# Nanobody design against a sulfur relay protein

The target is a TusE/DsrC/DsvC family sulfur relay protein from a Hyphomicrobiales bacterium.

Target sequence: MHDILHPSQTGQNNEFPNAPVGWTTTEAQEKALAFGIKLGEDHWELVKVLQGCYAEDQNPPVRRLCDALAAVFKPRGGRKYLQQLFPGGPVTQGCAIAGLEPPAGTTNGSVGSVQ

Starting nanobody, numbered sequentially along the chain: EVQLVESGGGLVQAGGSLRLSCAASGFTLSTYDIYWYRQAPGKEREWVAAIGSDDLTDYADSVKGRFTISRDNSKNTVYLQMNSLKPEDTAVYYCNVLMLRSGGRLRIYWGQGTQVTVSS

Here is the predicted structure of the unmutated complex.
Amino acid sequence: MHDILHPSQTGQNNEFPNAPVGWTTTEAQEKALAFGIKLGEDHWELVKVLQGCYAEDQNPPVRRLCDALAAVFKPRGGRKYLQQLFPGGPVTQGCAIAGLEPPAGTTNGSVGSVQ
Amino acid sequence: EVQLVESGGGLVQAGGSLRLSCAASGFTLSTYDIYWYRQAPGKEREWVAAIGSDDLTDYADSVKGRFTISRDNSKNTVYLQMNSLKPEDTAVYYCNVLMLRSGGRLRIYWGQGTQVTVSS
Repeated sequence: MHDILHPSQTGQNNEFPNAPVGWTTTEAQEKALAFGIKLGEDHWELVKVLQGCYAEDQNPPVRRLCDALAAVFKPRGGRKYLQQLFPGGPVTQGCAIAGLEPPAGTTNGSVGSVQ
Repeated sequence: EVQLVESGGGLVQAGGSLRLSCAASGFTLSTYDIYWYRQAPGKEREWVAAIGSDDLTDYADSVKGRFTISRDNSKNTVYLQMNSLKPEDTAVYYCNVLMLRSGGRLRIYWGQGTQVTVSS
């Protein structure tokens, strides 16, 4: 049991308790394929982290998302590993795959821009 | 147990200053990222400032240049220095910390908040 399961958990299943309404893992895999990413265990973990952050704060700053991902992935190589998992940006690509609107500022960087 | 207690709020006139404190217990504050949020009546809670375990700071656009977040590790306390206060800064101010619990679960611990009221 963890506290990030709040009343805003619509459309969730047992594996992704904070998933947005209408989100499916099939849709996520199709989006990841469009980015050239084959989703593995660590990619799915990142998706869960982002969905959890949005359950706690509908408009999280990019800093909150980056810090949450860094905290979870610190033992696995931290920010460098996150960039290897998502070459176009872990927040930008991660939010797209997770069915979330990325925060302002994630589309301004040359690295990780979805343009 | 993890606990955050905010203090230092009060009534101040526009253009004035306040310093808020967020005292932490049950964990070592310097190894975590600490956030200030605020919530004005009838509005959603919004992010204000953050200080990371790496000492990097960040601010919402609406407070940049007026607010400064800092940390005193010897007191296990984070501060928010608020200068050039405006009536729109009136809100309850909360600090919070994001922690990774066993089993990979994230939890946000919130303080109970401190009221800041800026009169025109």

All structures and binding outcomes here come from calculation, not from experiment.

## Design 1

What does Y35→W do in the nanobody's CDR1?

Prediction: It is strongly disfavored by the calculation. Y35 lies against target R63 and R64 and hydrogen-bonds to target D67. Tryptophan is bulkier and lacks the hydroxyl, which may matter in these surroundings, but the variant has no reliable pose to inspect.

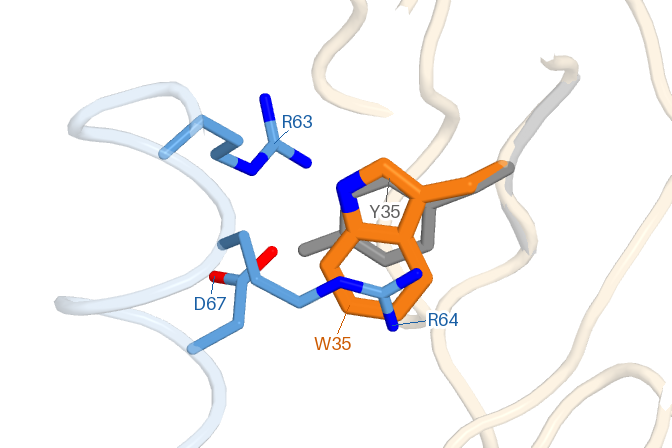
Y35→W overlaid on the earlier pose near target R63, R64 and D67, with the old side chain gray, the new one orange and target residues blue. Throughout, dashed lines are the polar contacts of just the one model drawn; only those that persist from model to model count as bonds in the text.

## Design 2

How does T57→D in CDR2 compare with the start?

Prediction: The replacement is predicted to be neutral. T57 only grazes target R63, and aspartate makes no lasting contact despite its complementary charge. The start remains the working design.

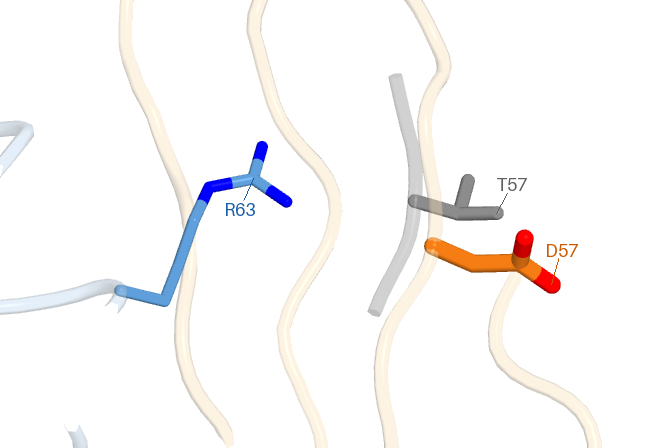
T57→D beside target R63.

## Design 3

What follows from D58→T/L100→F/R105→K/R107→L?

Prediction: Predicted binding is much weaker. In CDR3, L100 rests on target V72, where a rigid ring might fit poorly. Binder D58 only brushes target R63, and neither replaced arginine has a steady contact. With placement uncertain, no single cause emerges.

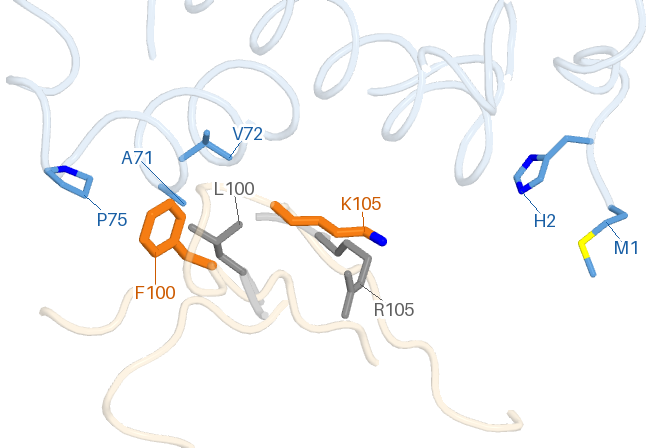
L100→F and R105→K with target M1, H2, A71, V72 and P75.

## Design 4

What is the effect of I34→M/R107→K/I108→T?

Prediction: The set is predicted to destabilize the complex greatly, and no dependable pose results. Of these residues only I108, in CDR3, holds a steady contact, lying against target E56 and R64. The other replacements could still alter loop shape.

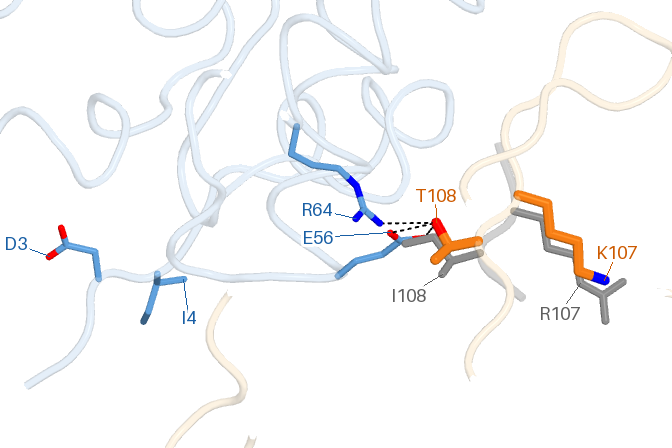
I108→T and R107→K with target D3, I4, E56 and R64.

## Design 5

How does L56→D/T57→D/R107→H/I108→V fare?

Prediction: It is predicted to bind more weakly. In CDR2, the backbone of L56 hydrogen-bonds to target R63. Aspartate could disturb that loop, or the shorter valine could cover less of target E56 and R64; the pose is too uncertain to tell.

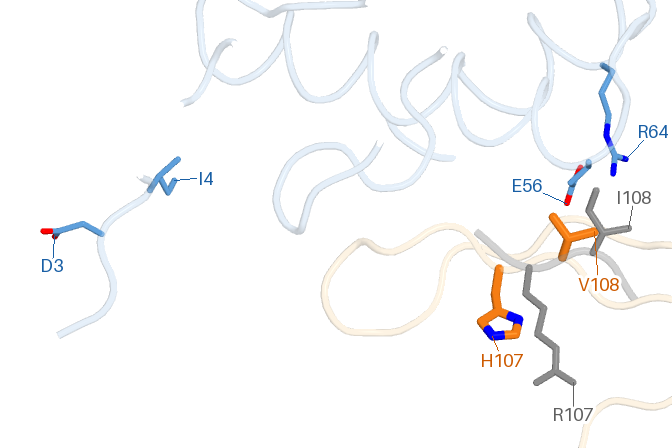
I108→V and R107→H with target D3, I4, E56 and R64.

## Design 6

What happens with L56→E/S102→P/I108→S?

Prediction: The calculation favors this set, which becomes the working design. Binder E56 keeps the backbone hydrogen bond to target R63, and P102 makes no steady contact. S108 trades isoleucine's packing for a hydrogen bond to target E56. A hydroxyl plausibly suits that carboxylate, although these replacements are not separated here.

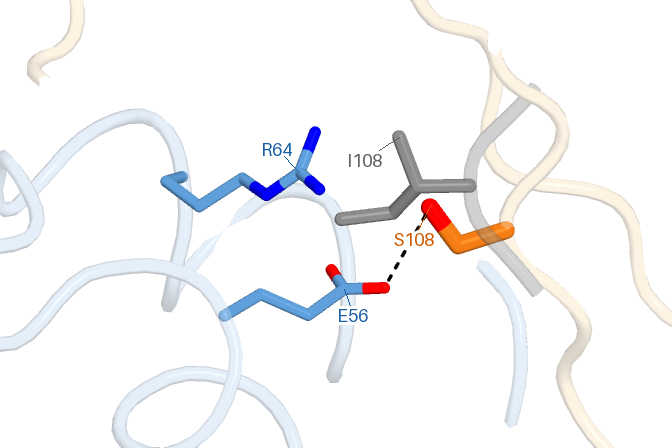
I108→S with target E56 and R64.

## Design 7

Starting from design 6, what does E56→D/L100→W/L106→F do?

Prediction: It is predicted to be highly deleterious. L100 meets target V72, and L106, also in CDR3, meets target A68 and V72. Aromatic rings may crowd this helical patch, but no trustworthy pose shows it, and binder position 56 changes too.

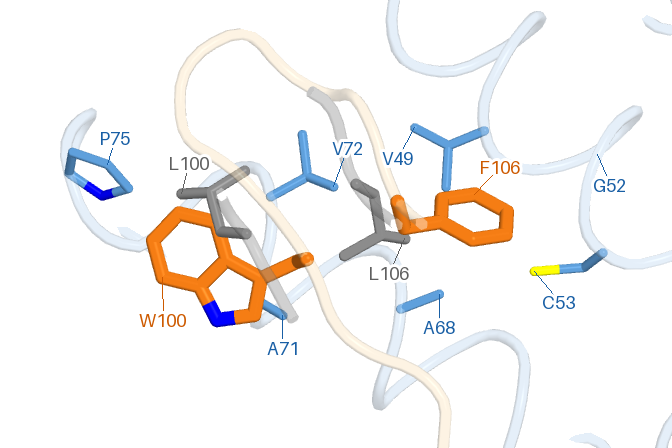
L106→F and L100→W with target V49, G52, C53, A68, A71, V72 and P75.

## Design 8

How does A50→S/E56→Y/L98→F/S108→D compare?

Prediction: Much weaker binding is predicted, without a settled pose. In CDR3, L98 sits against target R64 and A68, where a ring may not fit. Aspartate at 108 could also be repelled by serine's partner, target E56. The CDR2 replacements, near target R63, further cloud the cause.

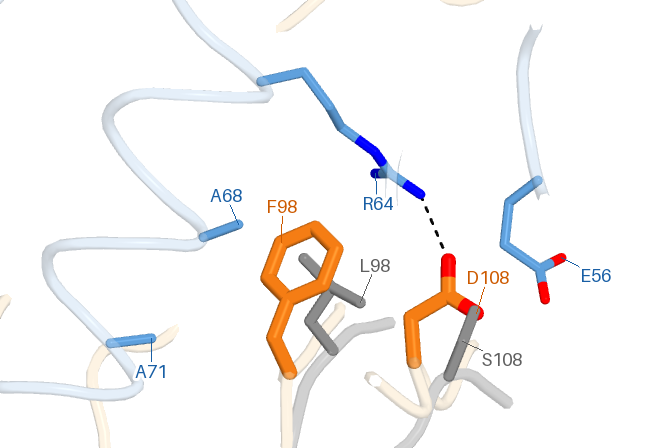
L98→F and S108→D with target E56, R64, A68 and A71.

## Design 9

What does L98→Y do alone?

Prediction: The calculation strongly disfavors it. Leucine's fit against target R64 and A68 gives way to an uncertain placement, suggesting that this site accommodates a broad, rigid ring poorly.

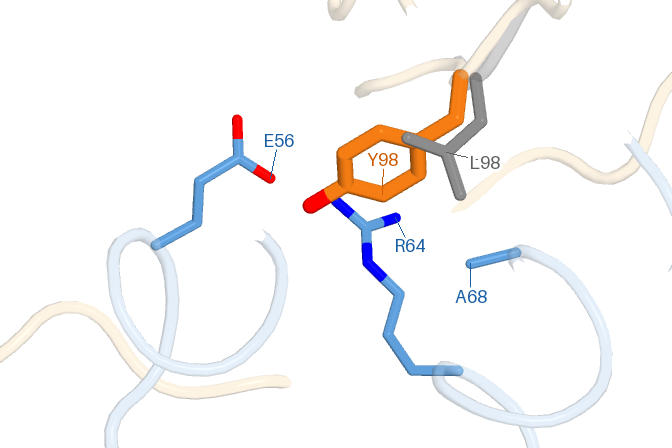
L98→Y overlaid on the earlier pose, with target E56, R64 and A68.

## Design 10

What results from Y35→N/E56→K/L100→M?

Prediction: The variant is predicted to bind far more weakly and has no clear pose. Asparagine removes the ring lying on target R64 and D67, lysine adds positive charge near target R63, and methionine changes the shape facing target V72. Any of these could contribute.

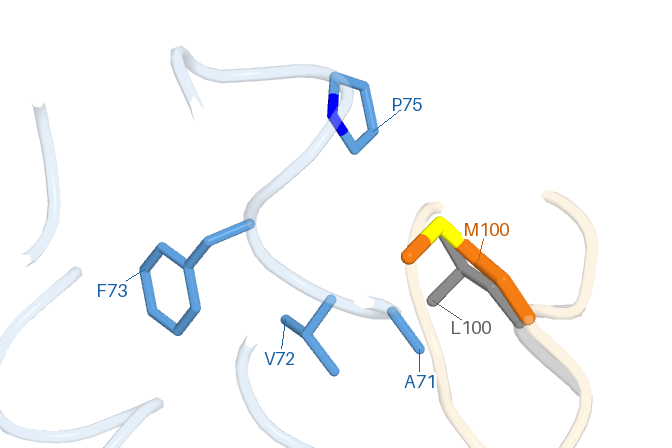
L100→M overlaid on the earlier pose, with target A71, V72, F73 and P75.

## Design 11

What is the effect of L106→M?

Prediction: It is predicted to destabilize the complex severely, leaving no reliable pose. Both side chains are hydrophobic, so leucine's compact, branched shape may be what suits target A68 and V72.

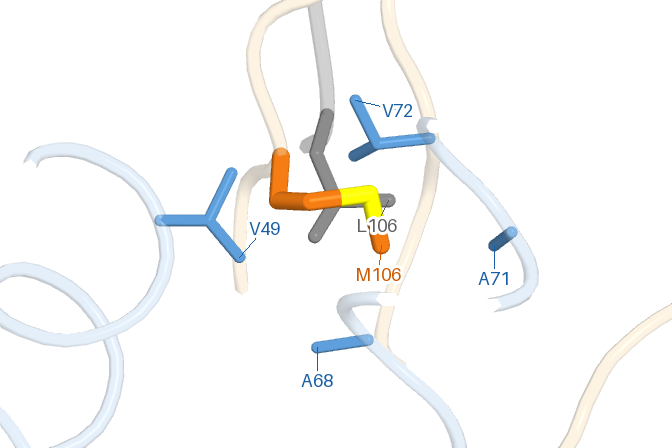
L106→M with target V49, A68, A71 and V72.

## Design 12

What happens on reverting position 108 with S108→I?

Prediction: Predicted binding is weaker. Isoleucine again lies against target E56 and R64, but the hydrogen bond to that glutamate disappears, as does binder D33's packing on target D67. This isolates a benefit of serine, probably its polar pairing.

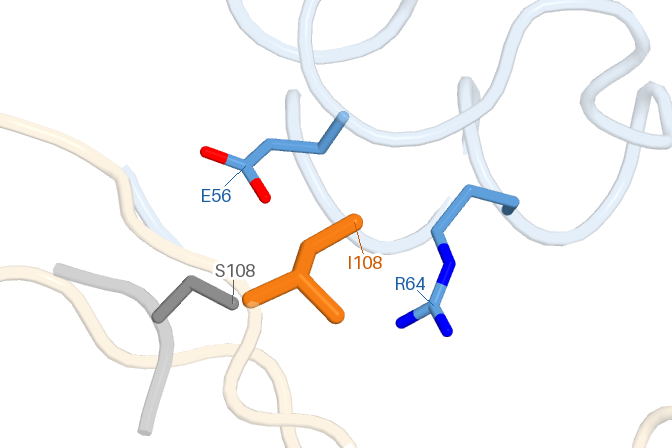
S108→I with target E56 and R64.

## Design 13

How does L29→V/Y35→W/L100→I/G104→S fare?

Prediction: It is predicted to bind more tightly and becomes the working design. W35 loses tyrosine's hydrogen bond to target D67 but spreads across target P61, R63 and R64, while binder D33 gains a salt bridge to target R63. I100 stays on target V72, S104 skims target E45 and R76, and V29 has no steady contact.

Y35→W alone is strongly disfavored in design 1, so its effect seems to depend on the surrounding sequence. No single replacement can take the credit.

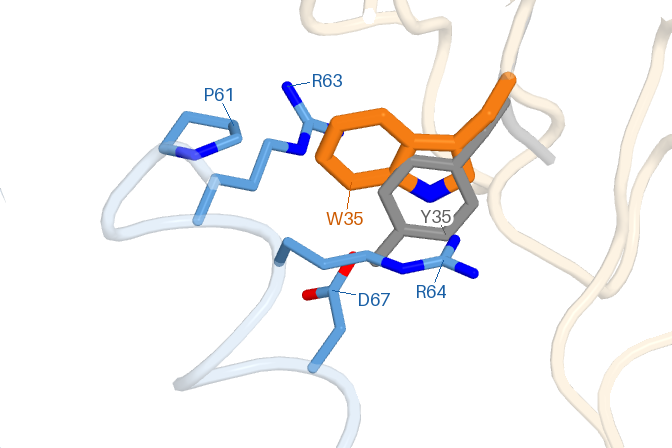
Y35→W with target P61, R63, R64 and D67.

## Design 14

Starting from design 13, what does D33→E/D58→P/L106→P do?

Prediction: This set is predicted to be very deleterious, with no dependable placement. Binder D33 and D58 both form salt bridges with target R63. Glutamate changes the reach of the former, and proline removes the latter's charge. Proline at 106 may also distort the loop facing target A68 and V72.

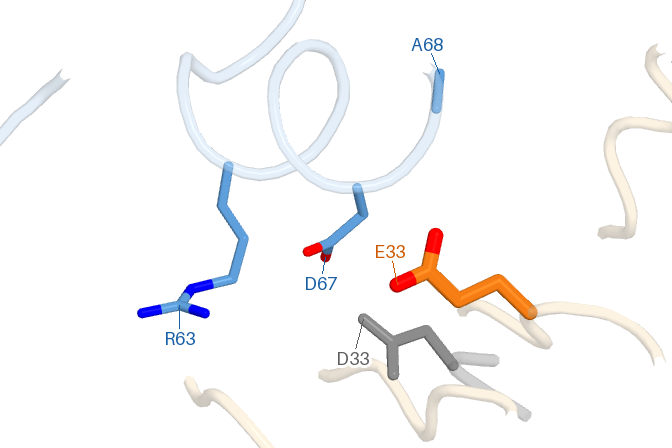
D33→E with target R63, D67 and A68.

## Design 15

What follows from W35→Y/E56→D/S108→T?

Prediction: These conservative replacements are heavily disfavored by the calculation. They shrink the ring over target P61, R63 and R64, shorten a side chain near target R63, and add a methyl beside target E56. Without a firm pose, the contacts do not explain so large a loss.

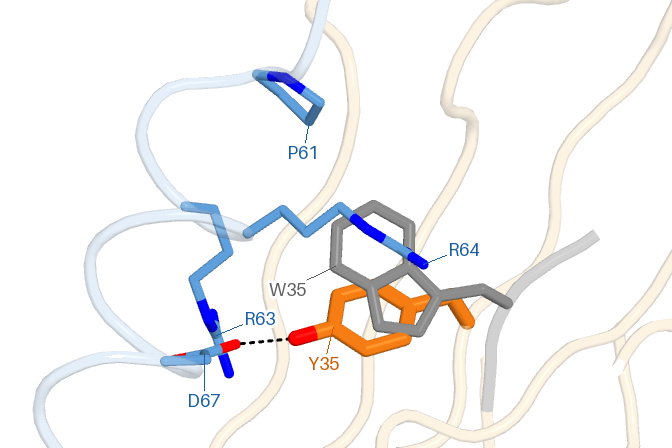
W35→Y with target P61, R63, R64 and D67.

## Design 16

How does L98→W compare?

Prediction: Predicted binding is far weaker, and the pose is unresolved. As with tyrosine, a bulky ring seems ill suited to leucine's place against target R64 and A68.

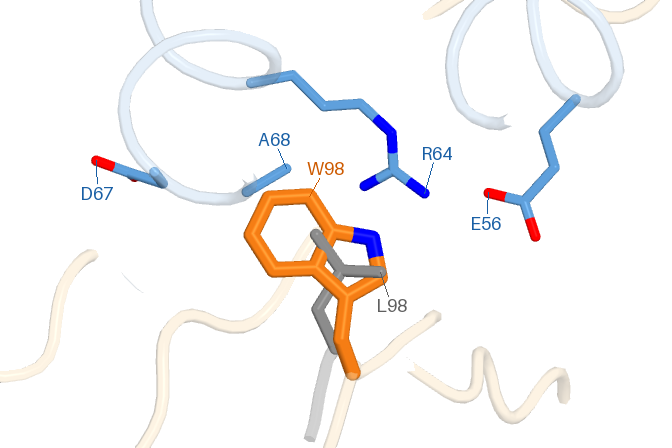
L98→W with target E56, R64, D67 and A68.

## Design 17

What does D33→T do in CDR1?

Prediction: It is predicted to stabilize the complex and joins the working design. D33 forms a salt bridge with target R63 but sits close to the like-charged target D67. Threonine hydrogen-bonds to that aspartate instead. Binder W35 gains packing on target D67 and loses target P61, and binder E56 loses its backbone bond to target R63. Replacing repulsion with a hydrogen bond apparently outweighs the losses.

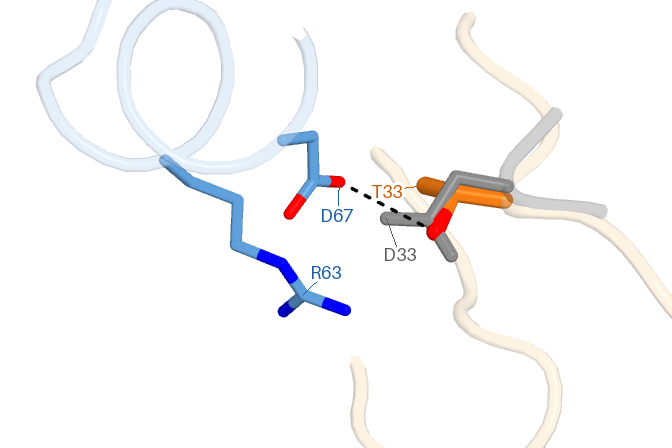
D33→T with target R63 and D67.

## Design 18

Starting from design 17, what results from W35→R/D58→Q/L98→R/S108→Y?

Prediction: Much weaker binding is predicted, with no credible pose. W35 and L98 both contact target R64, so arginines there may be repelled. Tyrosine at 108 may be too large to preserve serine's bond to target E56, while binder D58 only grazes target R63. The individual effects are unknown.

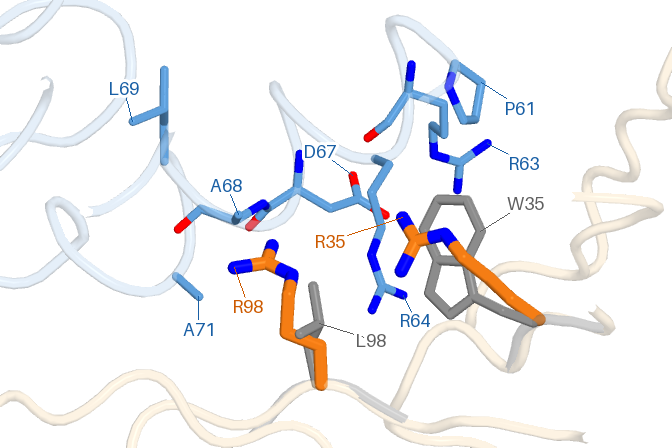
W35→R and L98→R overlaid on the earlier pose, with target P61, R63, R64, D67, A68, L69 and A71.

## Design 19

What is the effect of L98→M?

Prediction: The replacement is predicted to be beneficial and is kept. Methionine retains leucine's contacts with target R64 and A68 and also reaches target D67, while framework Y37 regains a hydrogen bond to target D57. A slender, flexible chain probably follows this surface better than a ring.

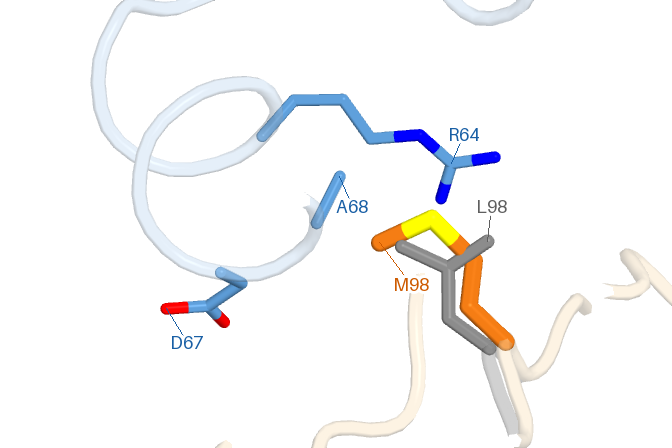
L98→M with target R64, D67 and A68.

## What the predictions favor

Design 19 is the best overall, with a confidently modelled interface and much stronger predicted binding than the start. It carries L29→V/D33→T/Y35→W/L56→E/L98→M/L100→I/S102→P/G104→S/I108→S.

Final sequence: EVQLVESGGGLVQAGGSLRLSCAASGFTVSTYTIWWYRQAPGKEREWVAAIGSDDETDYADSVKGRFTISRDNSKNTVYLQMNSLKPEDTAVYYCNVMMIRPGSRLRSYWGQGTQVTVSS

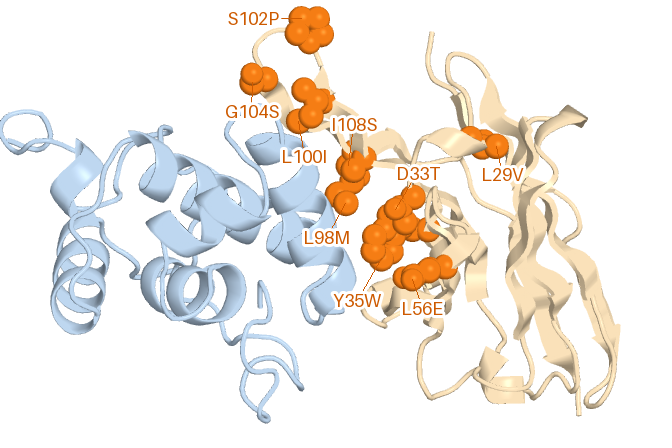
The final complex, with the target pale blue, the binder pale orange and side chains that differ from the start as orange spheres.

The predictions favor small, uncharged hydrogen-bonding side chains facing the target's acids: T33 at target D67 and S108 at target E56. Packing comes from aromatic W35 over target R63, R64 and D67, flexible M98 against target R64, D67 and A68, and branched I100 and L106 around target V72. Support for W35 and I100 comes only in combination with other replacements.

Unchanged binder residues, never varied here, complete the interface. Y37, N96 and W110 hydrogen-bond to target D57, R64 and E56, respectively, while E44 and W47 rest on target Q58 and P61.

The calculation disfavors tyrosine or tryptophan at binder position 98, methionine at 106, isoleucine at 108 and aspartate at 33. Combined replacements suggest, less firmly, avoiding rings at 100 and 106, positive charge near target R63 and R64, and negative charge facing target E56.